# Nanobody variants against 5-carboxymethyl-2-hydroxymuconate isomerase

The target, 5-carboxymethyl-2-hydroxymuconate isomerase from Pseudomonadota: MPHLVVEYSRSVENTYDVKVIMDVVFEAGVSSGIMKAEDIKVRALAYDHYRLGGGLTSFLHLGAYLLTGRTPEQKEHFSTLMRSRLADHFPEIESISIDVRDMDPVAYKKRLLSDE

The starting nanobody, numbered sequentially like the target: ELQLVESGGGLVQAGGSLTVSCAASGDTSFIFKMGWSRQAPGKERELVAEIKLSGSANYADTVKGRFTISRDNAKNTLYLQMNSLKPEDTAMYYCAALATGAKDYREHWGQGTQVTVSG

Modelled complex:
């Protein structure tokens, strides 16, 4: 049940549309081979207030929250592919970072209305 | 600059098969999806098939089960395999690419390749 959470500096919107960014994130998730399109939840949050080191003026960070069961190699493939796709499509974003975390397999719960 | 060049069109008998291809060159790293559209004389251009970078494909109802879209990412080449062709499939076939632009997607079109199906 992948949650793909995009956090970014508002300055990214000077150049790019967040809907296009979320589309690229979604498609890269499917391309990674570790998640199905029907399971993906993508969302984005802009930060109006931020400070970046190194003279940077923009960032985009993806937090990917997965159920357990992927190998470290599968996760690294996902993050490498995602970084590549985001950099290819959004080259003016100065800092792009991806983190992958396993959710608690016991505590994570989901309900779809259609399953009732 | 993204450029699209179609090839493979021609004359084919009804019930026959034909493959058209589209070579993409230039700034291909921005491509989000590619597709085929067709236009018959006196008709509006209509989407035939499209494929995203993930390999997810959509087809117009009129071609489902007969046409297959595929992409060779290494060669930046898009294909449309057309089987069980009908005279109604006669049209100019255009390759299209949707690339990410600054604020939106930008469409790019080829010059088209003519497919003629005789009955």
């Amino acid at each position: 049940m992948p949650h793909l959470v995009v956090e970014y500096s508002r300055s990214v919107e000077n150049t790019y549309d967040v809907k296009v960014i979320m589309d690229v994130v979604f498609e890269a998730g499917v391309s990674s081979g570790i998640m199905k399109a029907e399971d993906i939840k993508v969302r984005a949050l802009a930060y109006d207030h931020y400070r970046l080191g190194g003279g940077l003026t923009s960032f985009l960070h993806l937090g990917a929250y997965l159920l357990t069961g992927r190998t470290p190699e599968q996760k690294e493939h996902f993050s490498t592919l995602m970084r590549s796709r985001l950099a290819d499509h959004f080259p003016e974003i100065e800092s792009i970072s991806i983190d992958v975390r396993d959710m608690d397999p016991v505590a994570y719960k989901k309900r779809l209305l259609s399953d009732e | 600059e993204l450029q699209l060049v179609e090839s493979g069109g021609g004359l084919v008998q009804a019930g026959g098969s034909l493959t058209v291809s589209c070579a993409a060159s230039g700034d291909t790293s921005f491509i989000f999806k590619m597709g085929w559209s067709r236009q018959a004389p006196g008709k509006e251009r209509e989407l035939v098939a499209e494929i995203k970078l993930s390999g997810s494909a959509n087809y117009a109802d009129t071609v489902k089960g007969r046409f297959t879209i595929s992409r060779d990412n290494a060669k930046n080449t898009l294909y449309l395999q057309m089987n069980s062709l009908k005279p109604e499939d006669t049209a100019m076939y255009y390759c299209a690419a949707l690339a990410t632009g600054a604020k939106d997607y930008r469409e790019h079109w080829g010059q088209g390749t003519q497919v003629t199906v005789s009955g």

Every structure and outcome here comes from prediction, and no affinity has been measured.

## F to T at position 30 and A to T at position 57

What happens when the binder's F30, in CDR1, and A57, in CDR2, both become threonine? The pair ranks better than the start and is carried forward. F30 rests against target P91, whereas T30 makes a backbone hydrogen bond to target H89. Position 57 has no lasting contact in either form. The new bond is a plausible source of the gain, but this trial cannot separate the replacements.

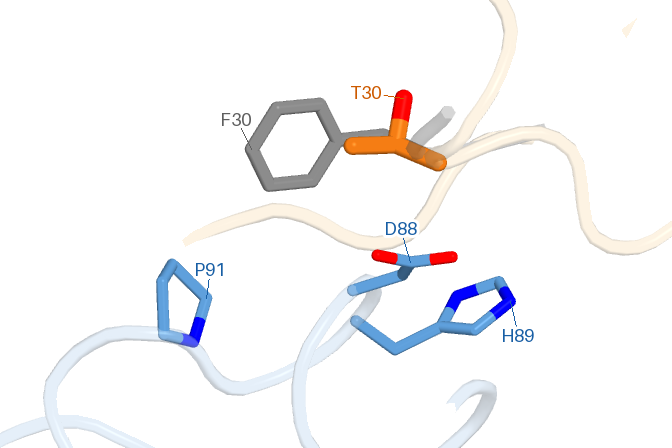
F to T at position 30, with the old side chain gray, the new one orange, and target D88, H89 and P91 blue. Here and below, any dashes link polar atoms that lie close in one sampled model; only those that persist from model to model count as bonds in the text.

## A to W at position 102 and K to S at position 103

How does CDR3 respond to tryptophan at 102 and serine at 103? The variant scores far below the best design so far. A102 only grazes target T15, Y16 and D17, while K103 leans on target T15 and hydrogen-bonds to the backbone of E13. The variant cannot be placed reliably on the target, so either replacement could be responsible.

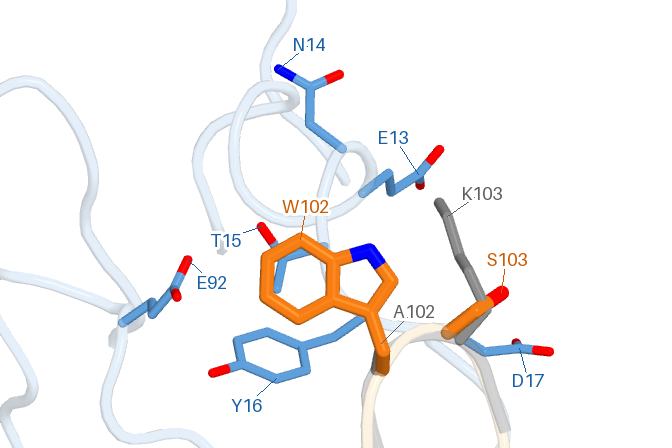
A to W at position 102 and K to S at position 103, with target E13 through D17 and E92.

## I to H at position 31

What about histidine in place of the binder's I31? It ranks far worse. I31 makes only glancing contact with target H89, and with histidine the binding arrangement becomes uncertain. So faint a contact does not explain so large a loss; perhaps isoleucine helps to shape CDR1.

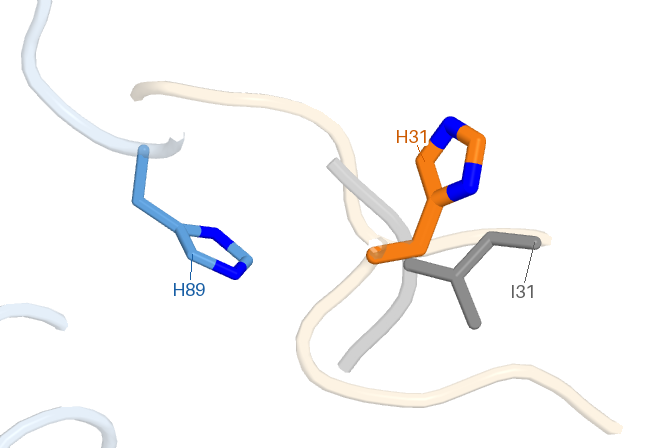
I to H at position 31, beside target H89.

## F to L at position 32 and K to R at position 52

Where do leucine at 32 and arginine at 52 leave the binder? It comes out far behind in the prediction. F32 lies against D23, V24 and E27 on a target helix, and K52 forms a salt bridge with that same E27. The variant has no dependable pose. Hydrophobicity and charge are preserved, which suggests that shape matters at one position or both.

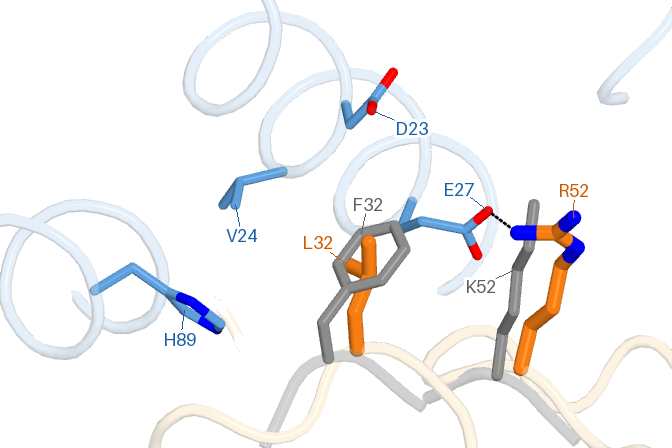
F to L at position 32 and K to R at position 52, with target D23, V24, E27 and H89.

## K to N at position 103

Does it matter if the binder's K103 becomes asparagine? The ranking is about the same, and lysine stays. The hydrogen bond to the backbone of target E13 and the packing against T15 give way to a backbone-to-backbone hydrogen bond with T15. Such a bond needs no particular side chain and may offset what is lost.

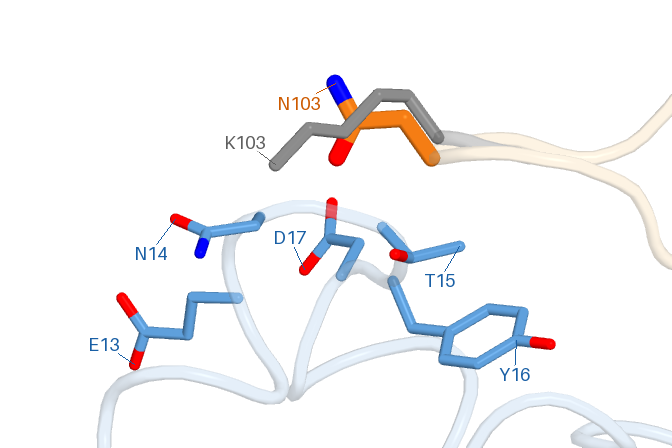
K to N at position 103, near target E13 through D17.

## D to G at position 104

What follows from trading the binder's D104 for glycine? The replacement is predicted to boost binding and joins the best design so far. Aspartate brushes target V20, and glycine brushes both V20 and D17, so direct contacts explain little. Glycine may let CDR3 bend more comfortably, or it may help by removing a negative charge near the target's acidic D17.

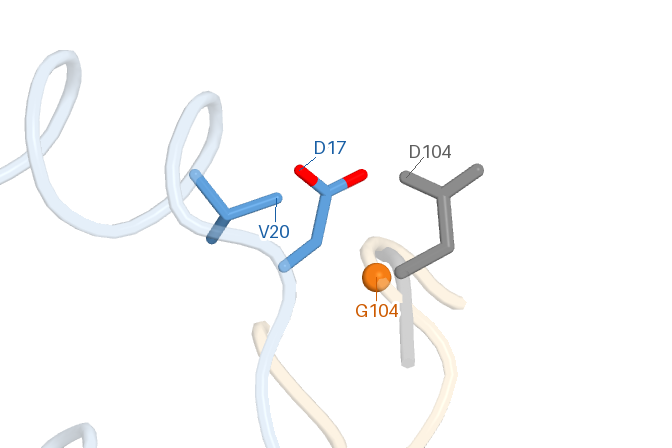
D to G at position 104, near target D17 and V20.

## S to L at position 54

How does leucine compare with serine at 54, in CDR2? It is far inferior by the score. S54 hydrogen-bonds to target E27 and nestles against V30, while leucine instead meets target S31. Leucine has no hydroxyl to offer the glutamate, and its new contact apparently fails to compensate.

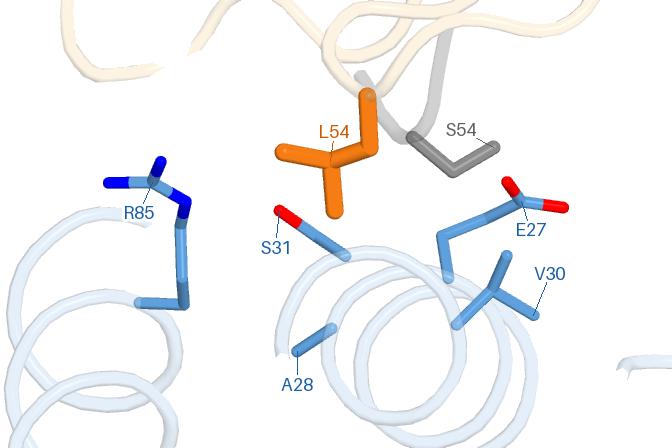
S to L at position 54, with target E27, V30 and S31.

## S to Y at position 54

And tyrosine at the same position? This too ranks far worse than serine. Y54 spreads over target E27, A28, S31 and R85 and hydrogen-bonds to R85. However, the hydrogen bond to E27 disappears, and the binder's L53 loses its own contact with R85. Taken with leucine, this suggests a site suited to a small hydrogen-bond donor, where touching more of the target need not help.

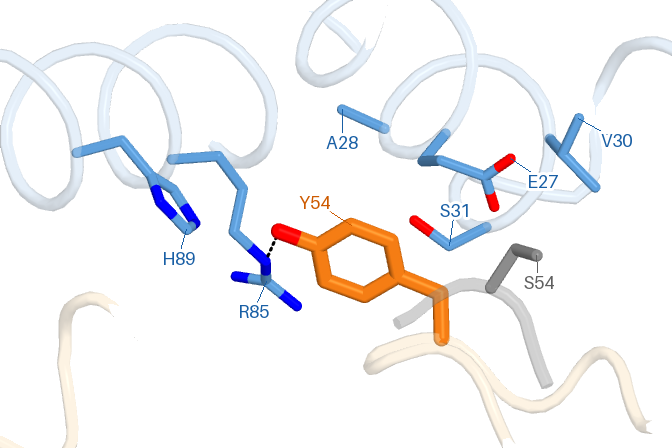
S to Y at position 54, with target E27, A28, V30, S31 and R85.

## G to I at position 104

What does isoleucine do in place of the binder's G104? It scores below glycine. The light contacts with target D17 and V20 vanish, and over in CDR1, T30 loses its backbone hydrogen bond to target H89. A branched residue may stiffen CDR3 enough to alter how the whole binder sits.

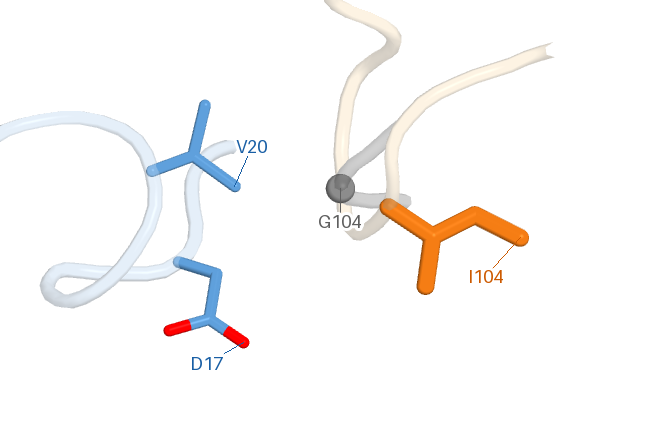
G to I at position 104, near target D17 and V20.

## F to T at position 32

How does the binder fare with threonine for F32? The replacement is predicted to diminish binding sharply. Where the ring covers target D23, V24 and E27, threonine only skims target V24 and H89. A short polar side chain probably cannot supply the broad face that phenylalanine presents to the helix.

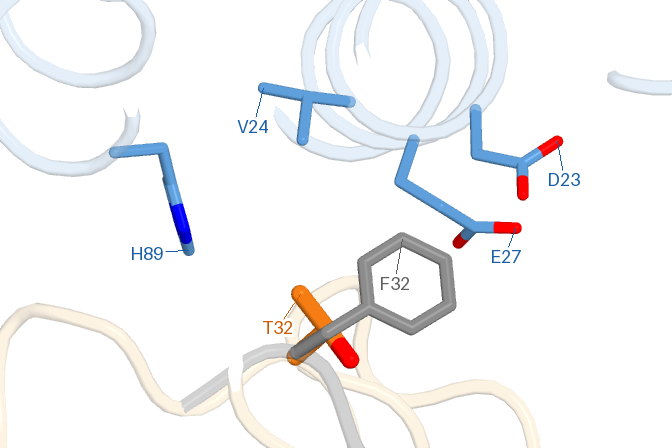
F to T at position 32, with target D23, V24, E27 and H89.

## T to Y at position 100 and A to S at position 102

What if CDR3 takes tyrosine at 100 and serine at 102? The design falls far behind in the prediction. T100 fits against target V20 and H89 and hydrogen-bonds to the histidine, while A102 scarcely reaches target T15 and Y16. No trustworthy pose emerges for the variant. Crowding by tyrosine is a reasonable guess, though serine's share is unknown.

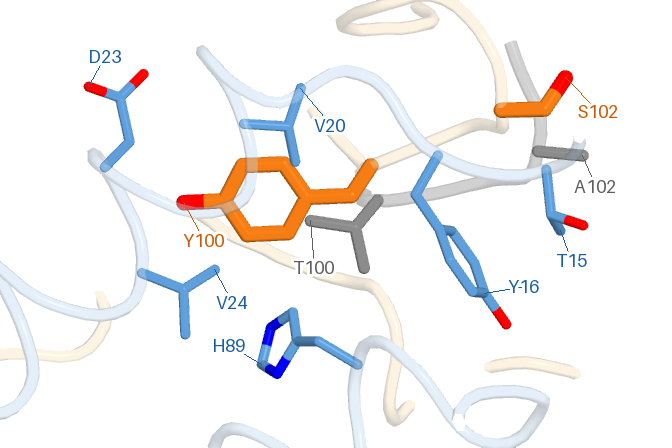
T to Y at position 100 and A to S at position 102, with target T15, Y16, V20 and H89.

## T to I at position 30 and K to R at position 52

What comes of pairing isoleucine at 30 with arginine at 52? The pair scores far below the best design so far. T30 provides a backbone hydrogen bond to target H89 and K52 a salt bridge to target E27, but the variant's placement is too uncertain to trace either. Arginine at 52 now features in two large losses, which casts suspicion on it without isolating it.

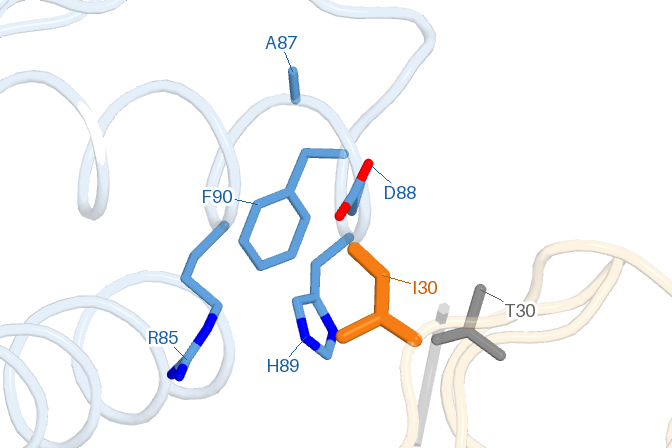
T to I at position 30, with the variant overlaid on the earlier design's pose near target R85, D88 and H89.

## A to V at position 102 and G to K at position 104

Which way does the ranking move with valine at 102 and lysine at 104? The variant ranks worse. Valine turns alanine's faint contact with target T15 into closer packing, while lysine gives up glycine's light touch on target D17 and V20. Losing glycine may be the cost, as the other trials at 104 suggest, but valine's effect is not separated here.

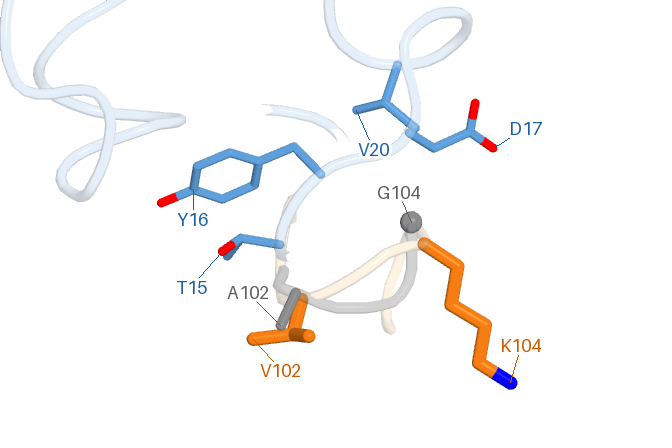
A to V at position 102 and G to K at position 104, with target T15, Y16, D17 and V20.

## S to T at position 29

What is the effect of threonine for S29, in CDR1? The two score about level, and serine is kept. Both sit against target D88, so the added methyl group seems neither to help nor to obstruct.

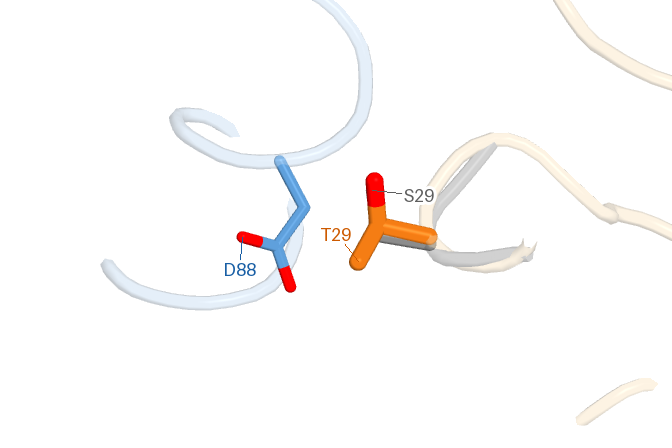
S to T at position 29, beside target D88.

## A to R at position 102

How does arginine perform in place of the binder's A102? It is superior by the score and is carried forward. Alanine hardly reaches target T15 and Y16, whereas arginine lies against T15 and forms a salt bridge with E92 in a target loop. Its long, flexible chain probably helps by bringing a positive charge to an acid beyond alanine's reach.

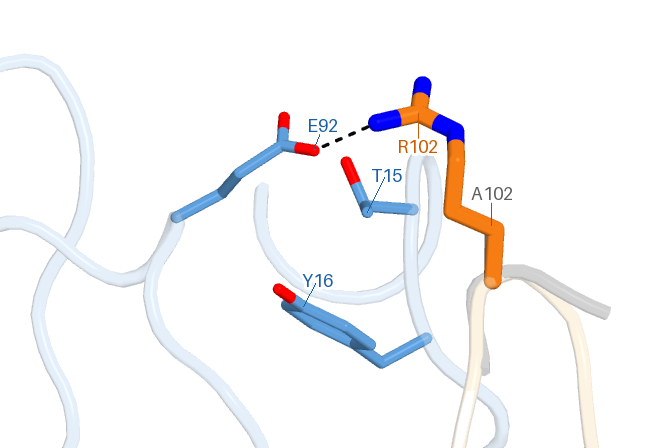
A to R at position 102, with target T15, Y16 and E92.

## T to Q at position 100

What happens when glutamine replaces the binder's T100? Predicted binding is greatly diminished. Threonine sits against target V20 and H89, and now hydrogen-bonds to both the backbone and side chain of H89. With glutamine, the complex cannot be modelled with confidence. Polarity alone seems insufficient: this spot probably needs a hydroxyl and a methyl group held close to the binder's backbone.

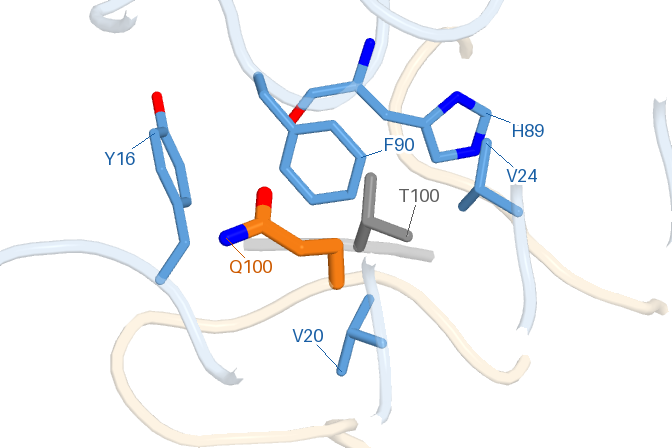
T to Q at position 100, with target Y16, V20, V24, H89 and F90.

## S to I at position 29 and Y to L at position 105

Where does a binder with isoleucine at 29 and leucine at 105 land? It ranks far worse than the best design so far. S29 adjoins target D88, while Y105, in CDR3, rests on target V20 and D23 and hydrogen-bonds to D23. The variant's pose is unresolved. Leucine cannot make that side-chain bond, although isoleucine may also contribute to the loss.

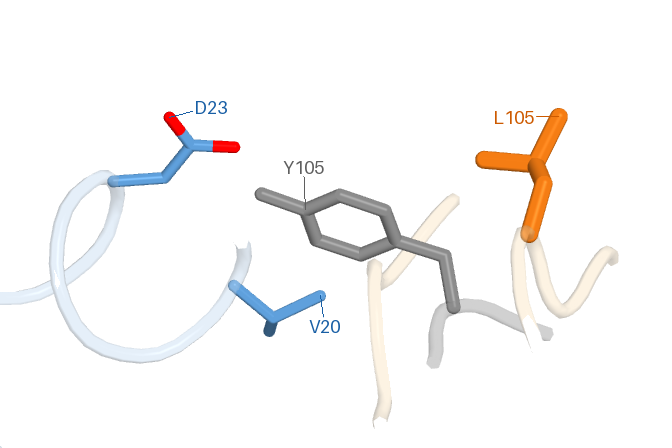
Y to L at position 105, with the variant overlaid on the earlier design's pose near target V20 and D23.

## Y to D at position 105

What about aspartate at 105, on its own? It comes out far behind in the prediction. Tyrosine engages target V20 and D23, but the aspartate variant finds no reliable placement. The likely reason is that it removes the ring from V20 and swaps a hydrogen-bond donor for a negative charge beside the acidic D23.

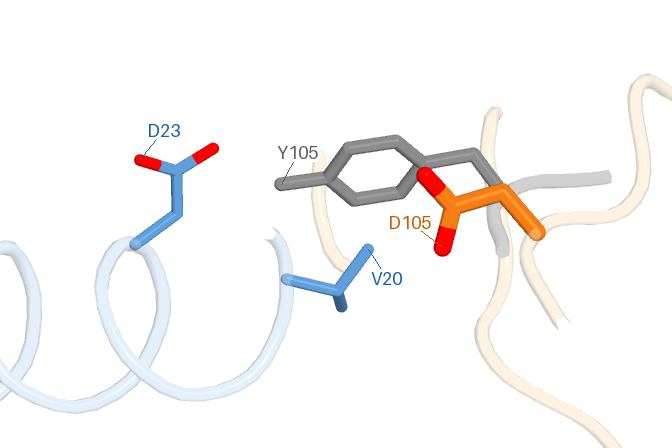
Y to D at position 105, near target V20 and D23.

## The design with T30, T57, G104 and R102

Which design leads overall? It carries F to T at position 30, A to T at position 57, D to G at position 104 and A to R at position 102. It ranks far better than the start, and its interface is predicted with confidence.

Its sequence: ELQLVESGGGLVQAGGSLTVSCAASGDTSTIFKMGWSRQAPGKERELVAEIKLSGSTNYADTVKGRFTISRDNAKNTLYLQMNSLKPEDTAMYYCAALATGRKGYREHWGQGTQVTVSG

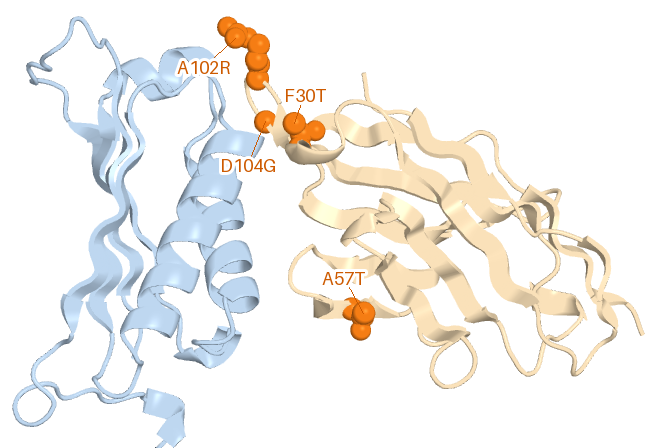
The whole final complex, with the target pale blue, the binder pale orange and the side chains that differ from the start as orange spheres.

So what does this target want from a binder? Along the target helix bearing V20, D23, V24, E27 and V30, the predictions favor aromatic surfaces and partners for the acids. The binder's F32 supplies a broad ring, Y105 a ring with a hydroxyl for target D23, and K52 and S54 a positive charge and a small donor for target E27.

Around target H89, they favor the binder's compact T100 and the backbone hydrogen bond from T30. Nearby, binder L53 meets target R85, and either serine or threonine at binder position 29 suits target D88. Elsewhere in CDR3, they favor arginine at 102 to reach target E92 and glycine at 104, while 103 accepts lysine or asparagine.

The predictions argue against bulky side chains at binder position 54, glutamine at 100, threonine at 32, histidine at 31, isoleucine at 104 and aspartate at 104 or 105. Arginine at 52, leucine at 32 or 105 and tyrosine at 100 also deserve caution, though each is tested only alongside another replacement.